A binder for this site on the hemerythrin domain-containing protein of Glacieibacterium frigidum faces a problem of mixed chemistry. The surface is helical, with leucine, valine and alanine side chains lying among numerous carboxylates, so nonpolar groups must be covered without stranding charged ones away from water. The starting design, a 64-residue minibinder, met this surface with two helices.

Target sequence: MLKEDHRAVAALFKEFKDATPARQLAIARETSAMLKVHTRIEEEIFYPEIKARIEDDMVNEAVVEHASAKDLILQIDAMTGKEELFTASVTVLSELIDHHVREEEAEMFRQAKASGTDLDALGERMEARKAELEADKAFLTTGWLTPPKPR

Starting binder sequence: MTEREFRRTFKKYFKLLFKLAKESSEAQSEKYIRAFVIYMAIAYKNKKLPTEEEFLEELERRAQ

The predicted pose of the binder on its target:
């Protein structure tokens, strides 16, 4: 589940570079929705499950990465696509996500697996939550801004 | 400035941000984070990367 989301978002960011202005705005909106769901699932389910089992700073760094992405996403969501900083803001978001994904897939997943975490069972829980969040229009508009409850 | 240079510098400066955020209150960390994402967007738009000193000075200035 997490790796599939990473690949889908990365493909959209790659398309963004050469897209028309209208498609660029559509990509920004689509990635915003995907990342809202993705970050919530990681904060609600994934990080609480693995935090005690891996290096302390890995989850802490991921939280700063999420906070940075959230701040940018809020700015981009307020844009019409004509703003002077629009394309640069989306580009910075893409770099944040790339950095986050590289750390998560290379080292965080490795440590979680080495600790005995059942990543398949965790993935099933996250897929179920993803379906709930994707159907929750209130979350997609406002609920994401509320800090998730750990655990 | 190339895309590769931006990516390399972004990675370097994010590590500095993380160190600052780790040593700061939650409220101060939010200010550093906002300053970081805005400044990196401005740097990308202007195709001019700040020095480490300029970056840290700007983060402090915007976070006040």
């Amino acid at each position: 589940m997490l790796k599939e989301d990473h690949r889908a978002v990365a493909a959209l960011f790659k398309e963004f570079k050469d897209a028309t202005p209208a498609r660029q705005l559509a990509i920004a909106r689509e990635t915003s929705a995907m990342l809202k769901v993705h970050t919530r699932i990681e904060e609600e389910i994934f990080y609480p499950e693995i935090k005690a089992r891996i290096e302390d700073d890995m989850v802490n760094e991921a939280v700063v990465e999420h906070a940075s992405a959230k701040d940018l996403i809020l700015q981009i969501d307020a844009m019409t696509g004509k703003e002077e900083l629009f394309t640069a803001s989306v580009t910075v978001l893409s770099e944040l996500i790339d950095h986050h994904v590289r750390e998560e897939e290379a080292e965080m997943f490795r440590q979680a697996k080495a600790s005995g975490t059942d990543l398949d069972a965790l993935g099933e829980r996250m897929e179920a939550r993803k379906a709930e969040l994707e159907a929750d229009k209130a979350f997609l508009t406002t609920g994401w801004l509320t800090p998730p409850k750990p655990r | 400035m190339t895309e590769r240079e931006f990516r390399r510098t972004f990675k370097k400066y994010f590590k500095l941000l993380f160190k600052l955020a780790k040593e700061s209150s939650e409220a101060q960390s939010e200010k550093y984070i906002r300053a970081f994402v805005i400044y990196m967007a401005i740097a990308y738009k202007n195709k001019k990367l700040p020095t480490e000193e300029e970056f840290l000075e700007e983060l402090e200035r915007r976070a006040q």

All structures, and all judgments of whether binding rose, fell or held, were computed rather than measured. Each trial introduced mutations into the template, the best binder found up to that point.

## Trial 1: V37I+Y44F

Adding V37I+Y44F to the binder was predicted to weaken binding. On the second helix, I37 kept valine's contacts with target S68 and L72 and also reached D71, while F44 lay against A88 and T91 as tyrosine had. Either the added methyl group or the missing hydroxyl may have been responsible.

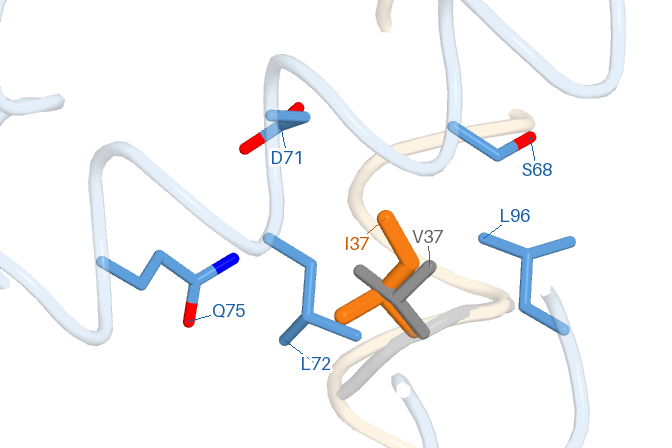
V37I is shown with target S68, D71 and L72, with the old side chain gray, the new one orange and target residues blue. Here and below, any dashes link polar atoms that lie close in one sampled model; the description keeps to bonds found in a majority of the models.

## Trial 2: Y39M

When Y39M was introduced, the computed verdict was essentially no change. Neither side chain made lasting contact with the target, which probably explains the indifference. The template was retained.

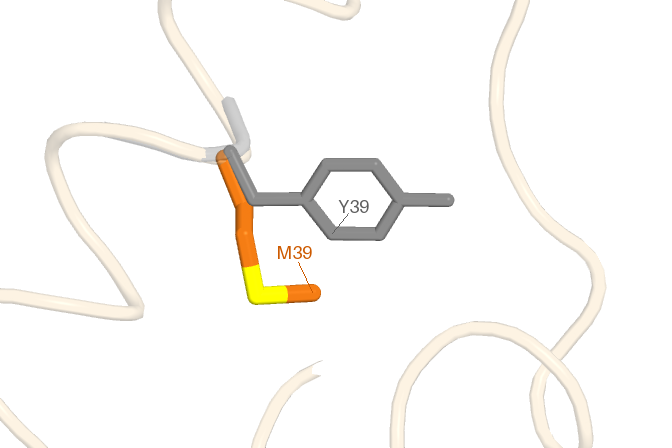
Y39M is shown, with no target residue near enough to draw.

## Trial 3: F18Y

The F18Y variant, built from the template, was the stronger predicted binder. This first-helix ring still rested on target D57, N60, E61 and V64, and its new hydroxyl formed a hydrogen bond to D57. Tyrosine plausibly suited this acidic patch by adding a donor while preserving the packing. F18Y was carried forward.

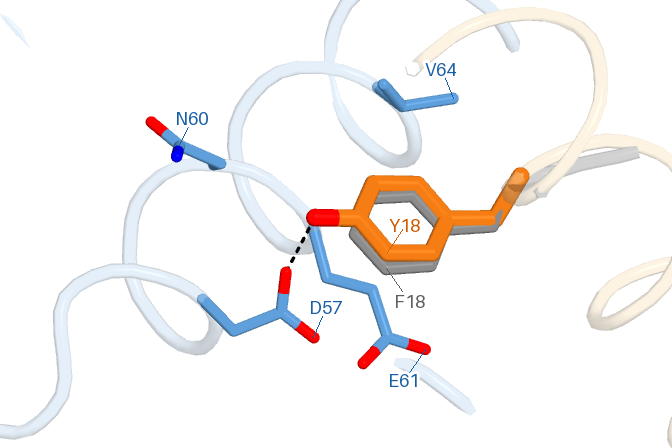
F18Y is shown with target D57, N60, E61 and V64.

## Trial 4: I33P

Benchmarked against the new template, I33P ranked far lower for predicted binding. Proline touched target A67 and S68 just as isoleucine had, so the contacts did not explain the loss. Lacking a backbone NH, it may have strained the second helix.

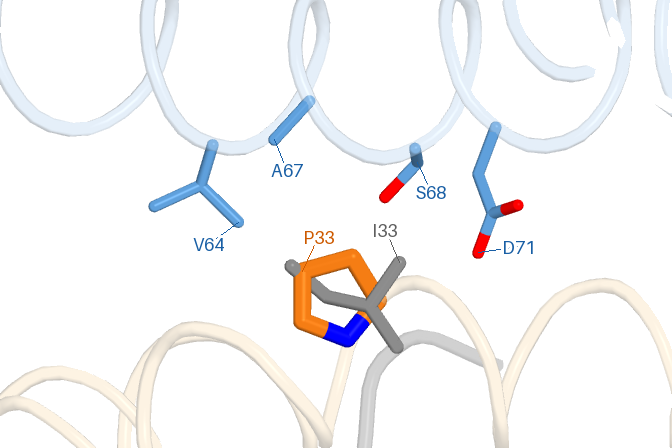
I33P is shown with target V64, A67, S68 and D71.

## Trial 5: A41V+K45A

Adding A41V+K45A was expected to make little difference to binding. V41 extended alanine's contact with target A88 to L85, S89 and V92, whereas A45 gave up lysine's salt bridge to E84. A gain might have offset a loss, or neither might have mattered much. The template stood.

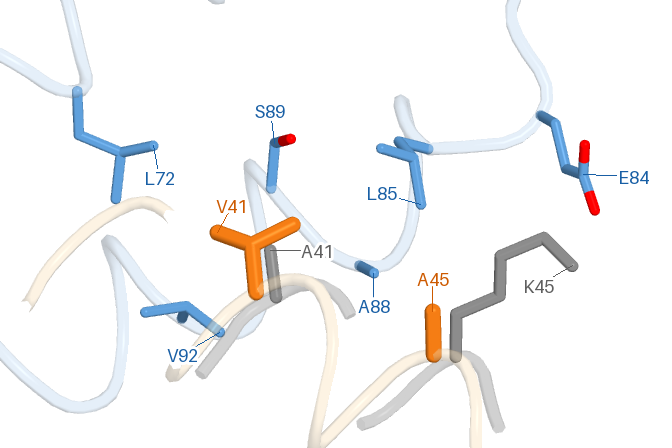
A41V+K45A is shown with target E84, L85, A88, S89 and V92.

## Trial 6: L17V+A41I

With L17V+A41I, the predicted verdict was severe impairment. V17 lost leucine's faint contact with target S68, and I41 reached the same residues as V41 had. Elsewhere, binder R34 lost its salt bridge to D71. Isoleucine may have wedged the helices apart, although shortening L17 could also have disturbed the binder's own packing.

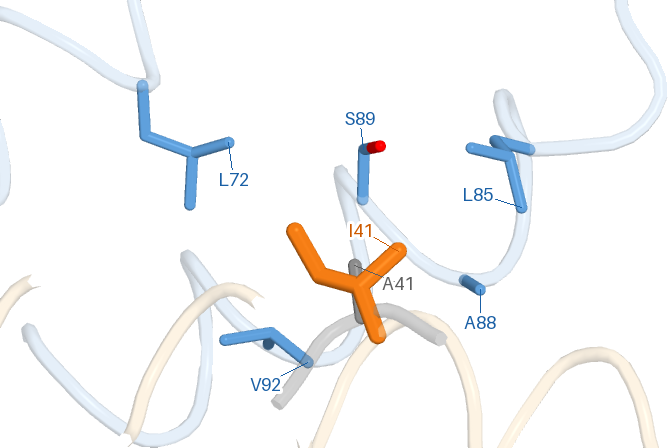
A41I is shown with target L85, A88, S89 and V92.

## Trial 7: A41G+K45L

Built from the same template, A41G+K45L was the weaker binder in the model. G41 only grazed target A88, and L45 lay against E84 and L85 without a salt bridge. Since that bridge had also been absent in trial 5, glycine's poor packing and low helix propensity were the likelier, though unproven, cause.

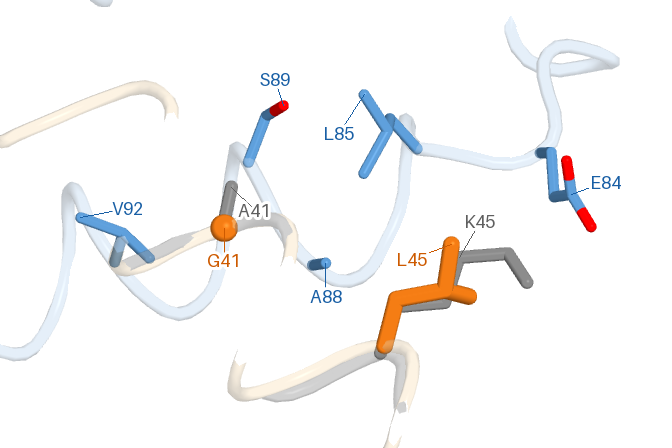
A41G+K45L is shown with target E84, L85, A88 and V92.

## Trial 8: F14H+Y44W

Against the template, F14H+Y44W ranked lower for computed binding. On the first helix, F14 had contacted target V64, E65, L96 and H99; histidine let go of L96 and H99 and formed a hydrogen bond to S68. W44 kept tyrosine's partners. Trading nonpolar contact for polar may have been costly, but neither mutation was isolated.

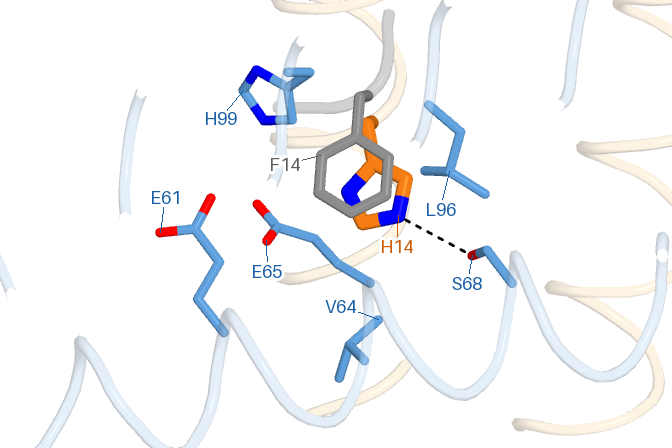
F14H is shown with target V64, E65, S68, L96 and H99.

## Trial 9: M40F+A41R

Adding M40F+A41R was predicted to make binding much weaker. F40 retained methionine's contact with target V92. R41 left A88 for L72, S89 and V92, forming a hydrogen bond to S89. A long, charged side chain probably fitted this largely nonpolar spot badly, although F40 may have contributed.

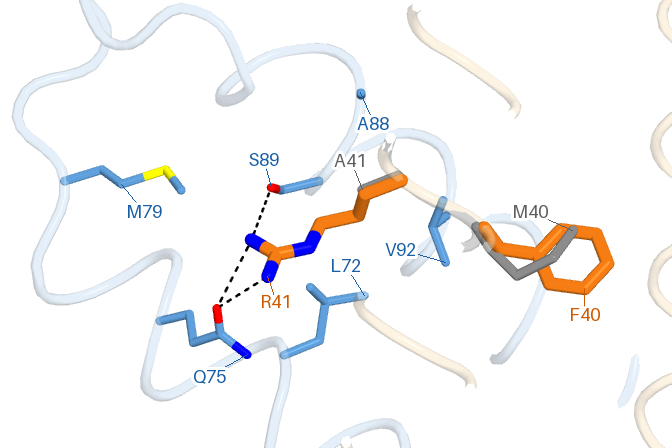
M40F+A41R is shown with target L72, A88, S89 and V92.

## Trial 10: I33H

For I33H, the modelled verdict was marked impairment. Histidine kept target A67 and S68, reached V64 and formed a hydrogen bond to S68, while binder Y18 slipped off N60. Together with proline, this suggested that the position needed isoleucine's aliphatic shape within a regular helix.

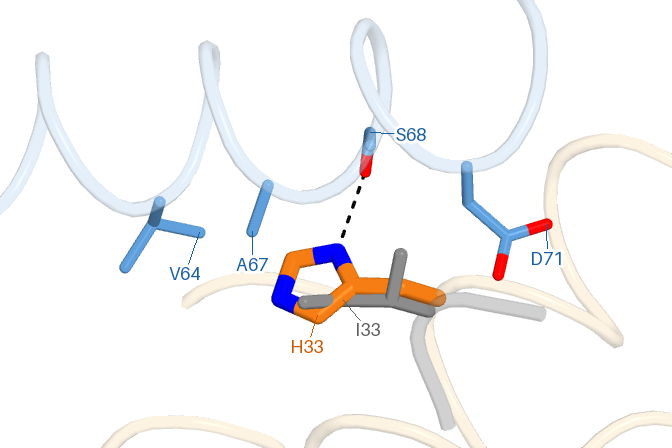
I33H is shown with target V64, A67 and S68.

## Trial 11: K45A

The K45A variant was predicted to be about as strong a binder as the template, and was not adopted. Alanine lost the salt bridge to target E84 and only brushed L85 and A88. The bridge thus seemed dispensable, although a new one between binder R7 and D98 may have compensated. By comparison with trial 5, A41V also appeared roughly neutral.

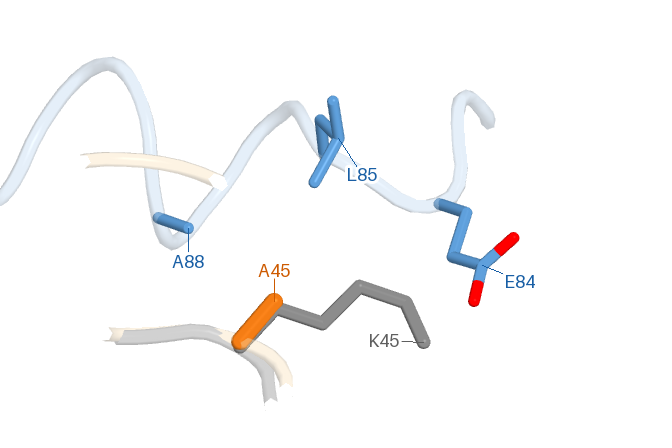
K45A is shown with target E84, L85 and A88.

## Trial 12: F10M

Benchmarked against the template, F10M ranked about equally for predicted binding. Methionine preserved the first helix's contacts with target E95 and L96 and added V92, while binder F14 shifted away from L96 and H99. A flexible hydrophobic chain apparently served as well as the ring, and the template was unchanged.

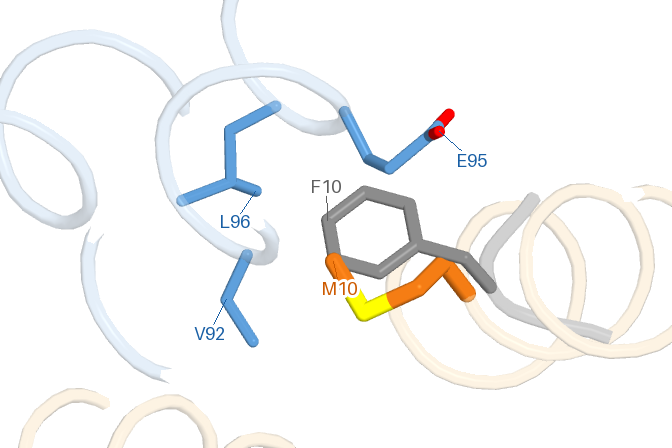
F10M is shown with target V92, E95 and L96.

## Trial 13: I38R

Adding I38R was expected to weaken binding. Isoleucine had made only glancing contact with target Q75, and arginine merely skimmed Q75 and L85. It gained no hydrogen bond or salt bridge, so its length and charge may have been an unrewarded burden.

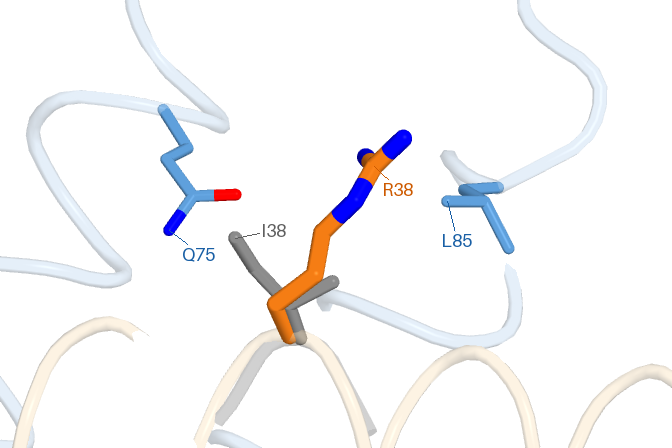
I38R is shown with target Q75 and L85.

## Trial 14: F14Y

When F14Y was introduced, the computed verdict was impairment. The hydroxyl formed hydrogen bonds to the target backbone at E61 and E65, but the ring lost L96. Unlike at binder position 18, the added polarity apparently did not repay its cost in desolvation or fit.

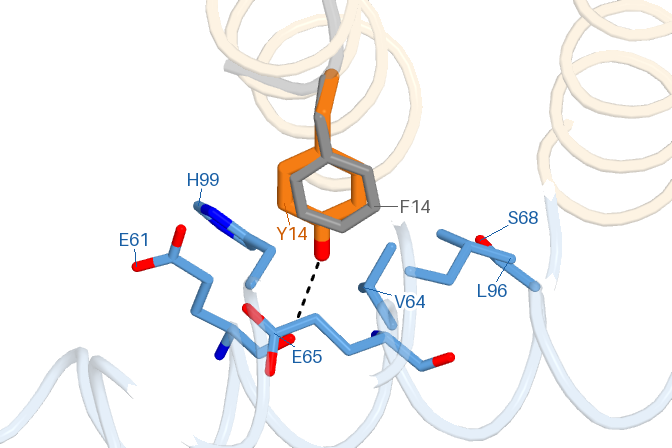
F14Y is shown with target E61, E65, L96 and H99.

## Trial 15: F14W+L17A

The F14W+L17A variant was a weaker predicted binder than its template. W14 kept phenylalanine's partners and added a hydrogen bond to target E61, while A17 lost touch with S68. Binder Y18 left N60 and I33 left A67, suggesting a shifted fit. Either mutation could have caused this, but every polar-bearing ring tried at position 14 had now accompanied a decline.

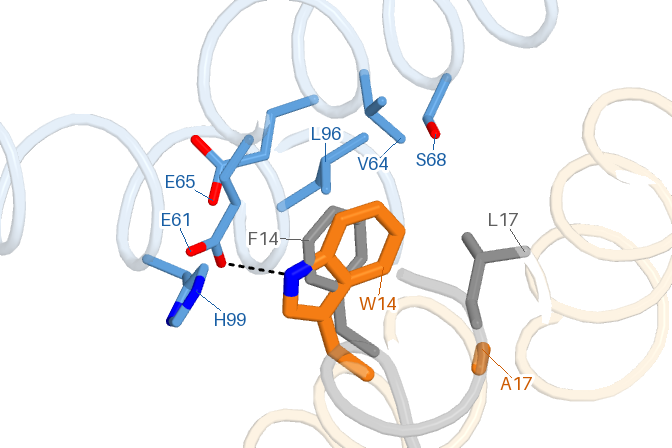
F14W+L17A is shown with target E61, V64, S68 and L96.

## Trial 16: A21V+I38N

Set against the template, A21V+I38N ranked higher for predicted binding. On the first helix, V21 remained only lightly in touch with target V64, while on the second, N38 replaced a glancing contact with a hydrogen bond to Q75. A short, neutral amide plausibly matched glutamine better than arginine had, although V21 may share the credit. Both mutations were kept.

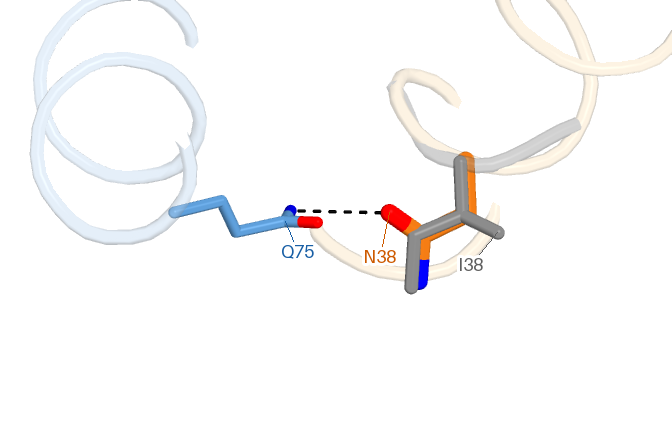
I38N is shown with target Q75.

## The resulting design

The best design overall carried F18Y+A21V+I38N. It was predicted to bind better than the starting design, with a confidently modelled interface.

Final binder sequence: MTEREFRRTFKKYFKLLYKLVKESSEAQSEKYIRAFVNYMAIAYKNKKLPTEEEFLEELERRAQ

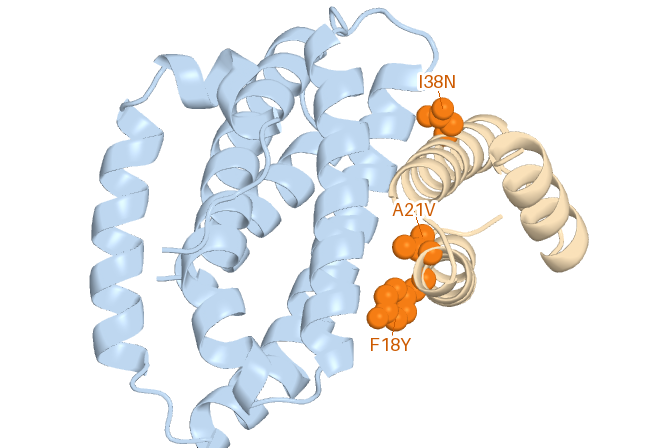
The final complex is shown with the target pale blue, the binder pale orange and the mutated side chains as orange spheres.

The predictions favored a closely fitted nonpolar center. That meant phenylalanine at binder position 14 against target V64 and L96, isoleucine at 33 against A67 and S68, and phenylalanine or methionine at 10. Position 41, facing A88, tolerated alanine or valine; glycine and larger residues appeared only in poorer double mutants. Binder L17, V37, M40 and Y44 seemed best retained, though none was tested alone.

Polar groups were favored at the margins: tyrosine at binder position 18 for target D57 and, less certainly, asparagine at 38 for Q75. Binder R7, K22 and R34 paired with target carboxylates but were never varied, whereas positions 39 and 45 seemed to matter little. The predictions argued against proline or histidine at 33, arginine at 38, and hydrogen bonds gained at the expense of the central fit.